Interviewer: The starting design is a nanobody against a tetratricopeptide repeat protein from Streptomyces.

The target sequence is: MSFAVSPGCALALDPGHASAYASRGVAHHRLGHRDRALADLDRALELNPSYAWARERRDAVVRDRDG

The nanobody sequence is: QVQLQESGGGLVQAGGSLRLSCAASGSISSLAIGTWYRQAPGKQREWVATMLSPSEIKYASSVEGRFTLSRDNAKNTVYLQMNSLKPEDTAVYYCNLLEGGAEYWGQGTQVTVSS

Folding the sequences together gives this model.
């Protein structure tokens, strides 16, 4: 009899990993590393799709690339 | 929730050294991004150094080779070792920590380099 828990949902929403990626992404953006910033922010949003702060920061990176 | 206190500033002769400390009160992740900025009188704030990871540290060209950024996670403290100081390094130095949606700033510590 399995006591399986669905760790994918809980782990996919782990704020620690998403937070780390988002923080590094913002730091990369401030340093002018736009591609690395976008990659990290995309990864943060993959881990936590409801991460509003990261999404706002990703939108800012996109605006800089378009300008 | 997290508060930062800079220390280690002061008056030093050109060519001298200082080590600035930025101590965080409270729990902070070892993955938080640590950055130092400085602001000289009448000038805009200038980026100095950022620790993107324990193995990836970036410096402004004006300080590269002279300043070293490091971290002691056990003490929740980020350090800026400043060697070969010049009068143009005179400024208030600010510590910044970025951890997810939270960004923390210290109050600043004065560094004055006399010729």
């Amino acid at each position: 009899m399995s006591f399986a828990v669905s760790p994918g949902c809980a782990l996919a929403l782990d704020p620690g990993h998403a937070s780390a990626y988002a923080s590094r992404g913002v730091a990369h953006h401030r340093l002018g590393h736009r591609d690395r910033a976008l990659a990290d922010l995309d990864r943060a949003l993959e881990l936590n799709p409801s991460y509003a702060w990261a999404r706002e920061r990703r939108d800012a990176v996109v605006r800089d690339r378009d300008g | 929730q997290v508060q930062l206190q800079e220390s280690g500033g002061g008056l030093v002769q050109a060519g001298g050294s200082l080590r600035l400390s930025c101590a965080a009160s409270g729990s902070i992740s070892s993955l938080a991004i640590g950055t130092w900025y400085r602001q000289a009188p009448g000038k805009q704030r200038e980026w100095v150094a950022t620790m993107l990871s324990p193995s990836e540290i970036k410096y402004a060209s004006s300080v590269e080779g002279r300043f070293t950024l490091s971290r002691d996670n056990a003490k929740n403290t980020v350090y800026l070792q400043m060697n070969s100081l010049k009068p143009e390094d005179t400024a208030v130095y600010y510590c910044n920590l970025l951890e997810g949606g939270a960004e923390y700033w210290g109050q600043g510590t004065q560094v004055t380099v006399s010729s």

How does it sit?

Designer: It lies against a mostly helical surface. With each chain numbered sequentially, the binder's CDR1 puts L31 against target A20, and I33 against target S23 and R24. In CDR2, L52 rests on target R24, A27, H28 and L31, while E56 forms a salt bridge with target R36. Both chains have an L31, and the target's also meets binder K58 and framework residue W47.

In CDR3, L98 lies against target S23, V26 and W53, the G100 backbone hydrogen-bonds to target S19 and S23, and E103 pairs with target R30. All structures and binding effects here are computed, and only experiments could confirm them.

Interviewer: What does K58E do in CDR2?

Designer: The modelled interface improves. The lysine leans on target L31, whereas the glutamate makes a hydrogen bond to H33 in a target loop, and binder T50 gains contact with target L31. With target R36 nearby, an acid may suit this area better than another positive charge. This design becomes the incumbent, the one on which the next mutation is made.

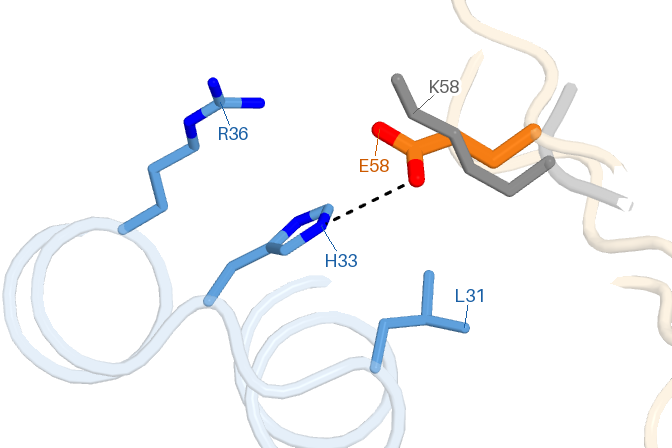
K58E beside target L31, H33 and R36, with the old side chain gray, the new one orange and target residues blue. Only one of the repeated predictions is pictured each time, with dashes for its possible hydrogen bonds; some don't hold up in repeat predictions, and the text doesn't count them.

Interviewer: How does E99G in CDR3 compare?

Designer: Predicted binding is reduced. Glutamate and glycine alike only graze target S19 and S23, but the binder's neighboring G100 loses its backbone hydrogen bond to target S23, and binder L52 loses contact with target R24. Glycine gives a backbone more freedom, so the mutation may loosen the loop that presents G100. E99 stays.

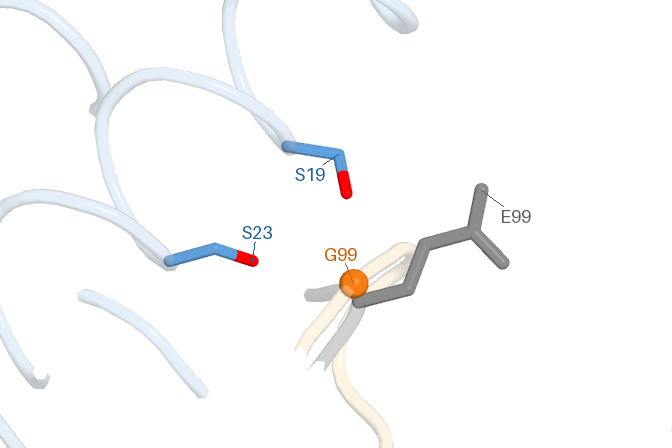
E99G is shown with target S19 and S23.

Interviewer: What about I33M in CDR1?

Designer: The modelled interface deteriorates sharply. In the incumbent, isoleucine sits against target S23, R24 and A27; with methionine, the nanobody cannot be placed reliably. Both residues are hydrophobic, so I suspect shape: a longer, flexible chain may fit poorly where a compact, branched one lies close to the helix.

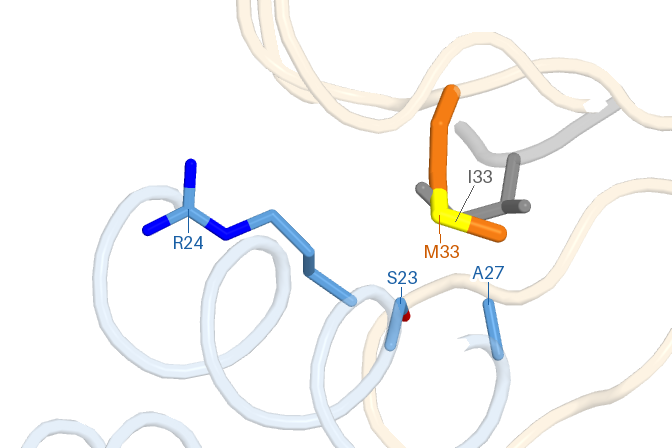
A close view of I33M with target S23, R24 and A27.

Interviewer: And G100F in CDR3?

Designer: Predicted binding is greatly reduced. Glycine brings its backbone close enough to hydrogen-bond with target S19 and S23, while the phenylalanine design has no dependable bound arrangement. A plausible reading is that an aromatic ring obstructs that close approach.

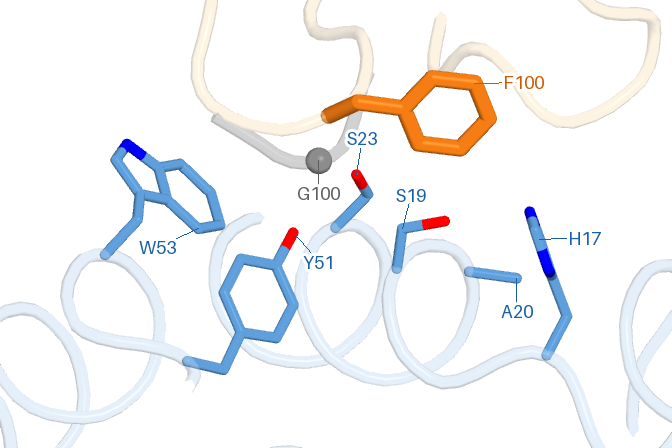
G100F appears among target H17, S19, A20, S23, Y51 and W53.

Interviewer: What happens with G100P?

Designer: There is a large deterioration in the modelled interface. Proline touches target S19, but the backbone hydrogen bonds to target S19 and S23 disappear. Binder L52 also loses target A27, and binder L98 loses target W53. Proline has no backbone NH to donate and restricts the loop's shape, either of which could disturb the fit.

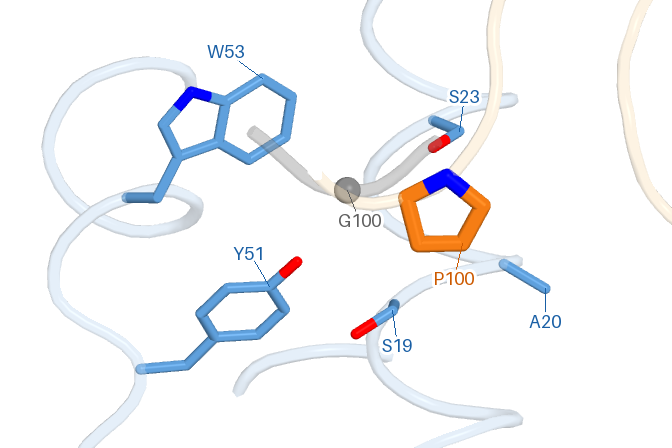
G100P is drawn with target S19, A20, S23, Y51 and W53.

Interviewer: Back in CDR1, how does I33V fare?

Designer: Predicted binding is essentially unchanged. Valine keeps isoleucine's contacts with target S23, R24 and A27, suggesting that a short, branched side chain is enough here. Elsewhere, binder E56 switches its salt bridge from target R36 to R24, and binder T50 loses touch with target L31. With no clear net gain, the incumbent keeps I33.

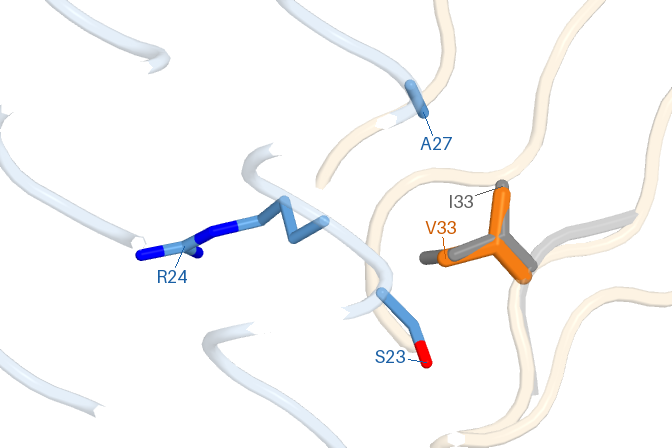
I33V alongside target S23, R24 and A27.

Interviewer: What is the effect of E99T in CDR3?

Designer: The modelled interface deteriorates. Glutamate brushes target S19 and S23, and threonine brushes only S23, a difference too small to explain the result. Since glycine also does worse here, glutamate may contribute through its charge or its influence on the loop.

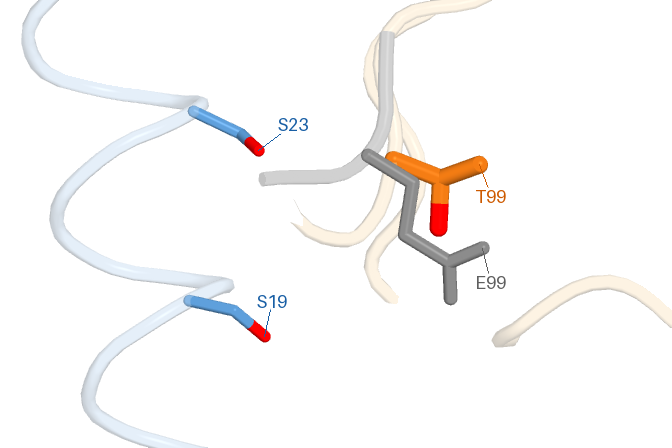
A close view of E99T with target S19 and S23.

Interviewer: How about G100R, next door?

Designer: It greatly reduces predicted binding. The glycine backbone bonds to target S19 and S23, but with arginine no trustworthy complex emerges. Arginine can donate hydrogen bonds of its own, yet its bulk probably keeps the loop from settling against the helix.

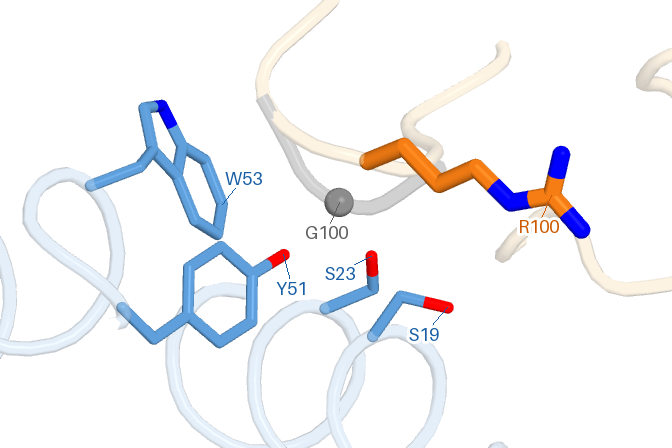
G100R is shown near target S19, S23, Y51 and W53.

Interviewer: What does L31W do in the binder's CDR1?

Designer: Predicted binding is improved. Leucine reaches only target A20, whereas tryptophan spreads over target G16, S19, A20 and S23. Those residues have small side chains or none, which likely leaves an open stretch of helix for a broad ring to cover. The incumbent is now L31W/K58E.

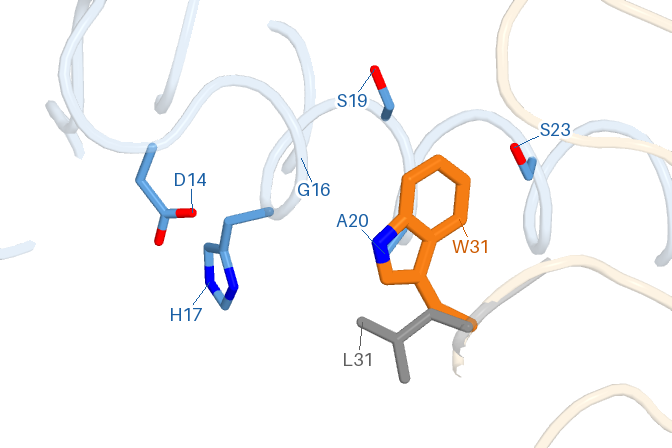
Binder L31W with target D14, G16, H17, S19, A20 and S23.

Interviewer: And G100R on this new incumbent?

Designer: The modelled interface deteriorates severely. In this background, the glycine backbone hydrogen-bonds to target S23, and arginine gives that up for glancing contact with target G16, S19 and S23. Binder W31 picks up target H17 but loses S19, and binder L98 comes away from target W53. The tryptophan apparently does not relieve the need for glycine.

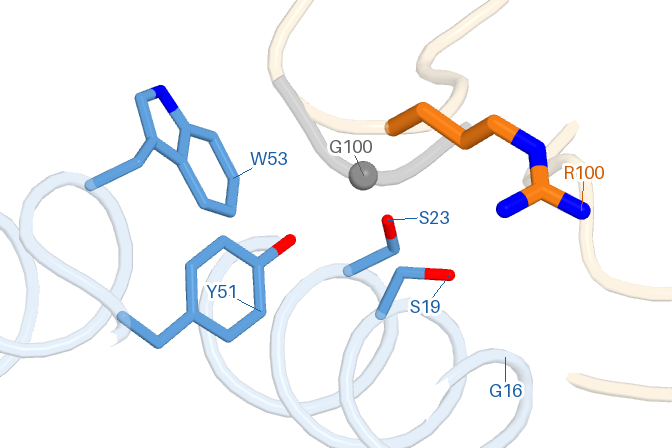
G100R is drawn with target G16, S19, S23, Y51 and W53.

Interviewer: What comes of W31I in CDR1?

Designer: Predicted binding is reduced by a wide margin. The tryptophan's footprint across target G16, S19, A20 and S23 shrinks to A20 alone, much as with the original leucine. That supports the inference that being hydrophobic is not enough to make full use of this patch, and that the ring's breadth matters. Binder W31 is retained.

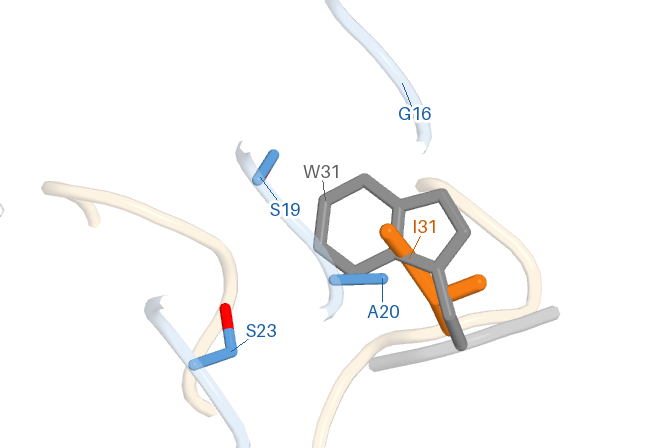
W31I beside target G16, S19, A20 and S23.

Interviewer: How does N96W, at the base of CDR3, turn out?

Designer: The modelled interface deteriorates greatly. Asparagine makes only marginal contact with target R30, and the tryptophan design finds no convincing placement. There may be too little room for the ring, or it may distort the base of the loop; the contacts cannot distinguish these possibilities.

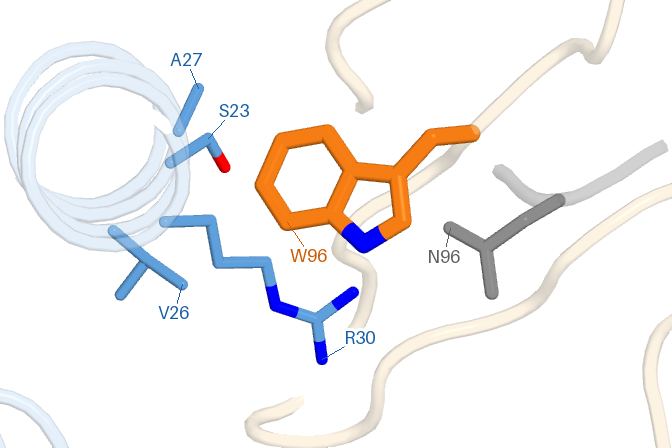
N96W appears with target S23, V26, A27 and R30.

Interviewer: What does I33M do now that binder W31 is present?

Designer: Predicted binding is again sharply reduced. Isoleucine still nestles against target S23, R24 and A27, and methionine again leaves the binding mode uncertain. Seeing this in both backgrounds, while valine is tolerated in the earlier one, strengthens the case for a compact, branched residue.

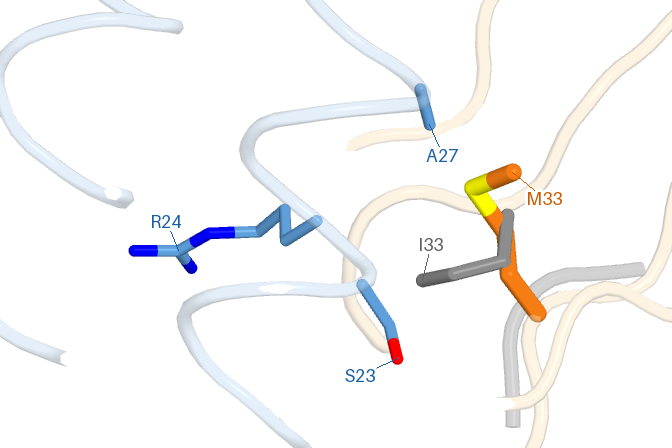
The I33M variant laid onto the earlier design's pose, with target S23, R24 and A27.

Interviewer: And S53A in CDR2?

Designer: The modelled interface is about as good as before. Neither serine nor alanine makes sustained contact with the target, so the hydroxyl appears dispensable. Removing it brings no clear benefit either, and the incumbent keeps its serine.

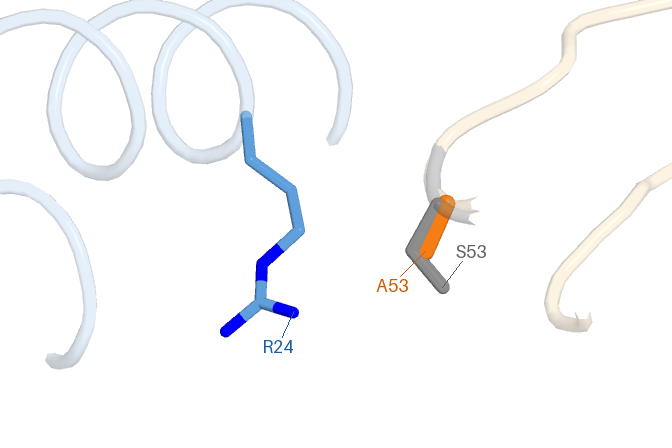
Binder S53A is shown with target R24.

Interviewer: What about L52E in the same loop?

Designer: A large reduction in predicted binding follows. Leucine sits among target R24, A27, H28 and L31, while glutamate yields no reliable docked structure. The nearby arginine might seem to invite an acid, but this spot probably offers mainly nonpolar surface, including the arginine's carbon chain. Burying a carboxylate there would carry the cost of stripping away its water.

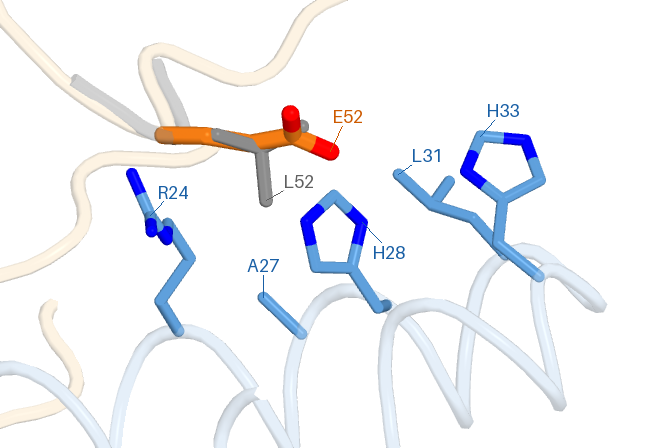
L52E among target R24, A27, H28, L31 and H33.

Interviewer: How does G101V in CDR3 compare?

Designer: It leaves predicted binding more or less unchanged. Glycine skims target Y51 and W53, and valine makes fuller contact with that tryptophan, but binder L98 loses its own contact with it. One hydrophobic contact seems to replace another, so the mutation is not carried forward.

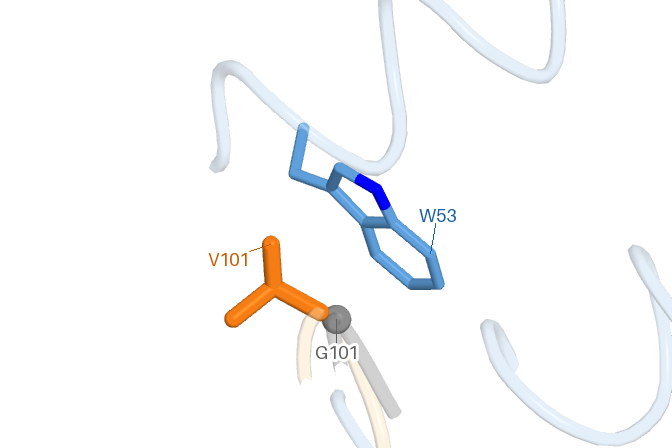
A close view of G101V with target W53.

Interviewer: What does L52I do in CDR2?

Designer: The modelled interface deteriorates, though less than with glutamate. Isoleucine keeps target R24, H28 and L31 but misses A27. It matches leucine in size and branches closer to the backbone, so the position seems sensitive to shape as well as to nonpolar character. Leucine stays.

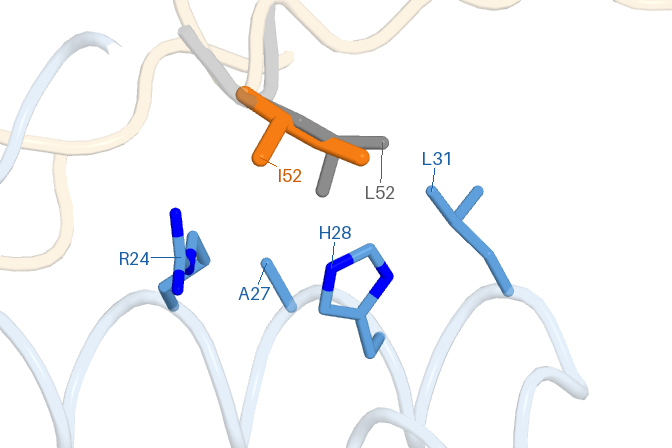
L52I with the old binder laid onto the new pose, beside target R24, A27, H28 and L31.

Interviewer: Which design is best overall?

Designer: L31W/K58E, whose predicted binding is greatly improved over the start, although confidence in its modelled interface is only moderate. Binder W31 covers target G16, S19, A20 and S23. Binder E58 rests against target L31 and H33 in this model, so its earlier hydrogen bond should not be taken as a fixed feature.

Its sequence is: QVQLQESGGGLVQAGGSLRLSCAASGSISSWAIGTWYRQAPGKQREWVATMLSPSEIEYASSVEGRFTLSRDNAKNTVYLQMNSLKPEDTAVYYCNLLEGGAEYWGQGTQVTVSS

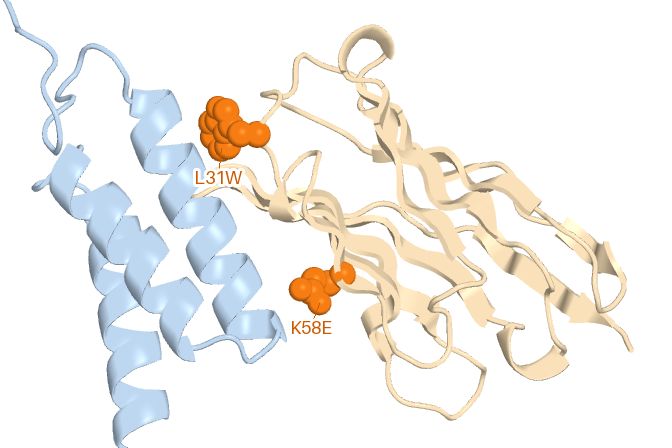
The whole final complex, with the target pale blue, the binder pale orange and the L31W/K58E side chains as orange spheres.

Interviewer: So what does this target want from a binder?

Designer: The predictions favor side chains closely matched to the shape of its helical face. That means a broad aromatic at binder position 31, over the small residues around target A20, and a compact, branched isoleucine or valine at binder position 33. They favor leucine at binder position 52, reaching target A27, and glycine at binder position 100, where the backbone approaches target S23.

Around that core, they prefer glutamate to lysine at binder position 58, and to glycine or threonine at 99. Binder W47 and L98 supply nonpolar contact, and binder E56 and E103 pair with target R36 and R30, though no mutation tests those roles. Binder S53A and G101V are tolerated without gain.

In the binder, the predictions argue against replacing G100, putting methionine at 33 or an acid at 52, trading the ring at 31 for an aliphatic chain, and putting tryptophan at 96. Added bulk appears to help where there is open target surface to cover, and to hurt where the fit is already close.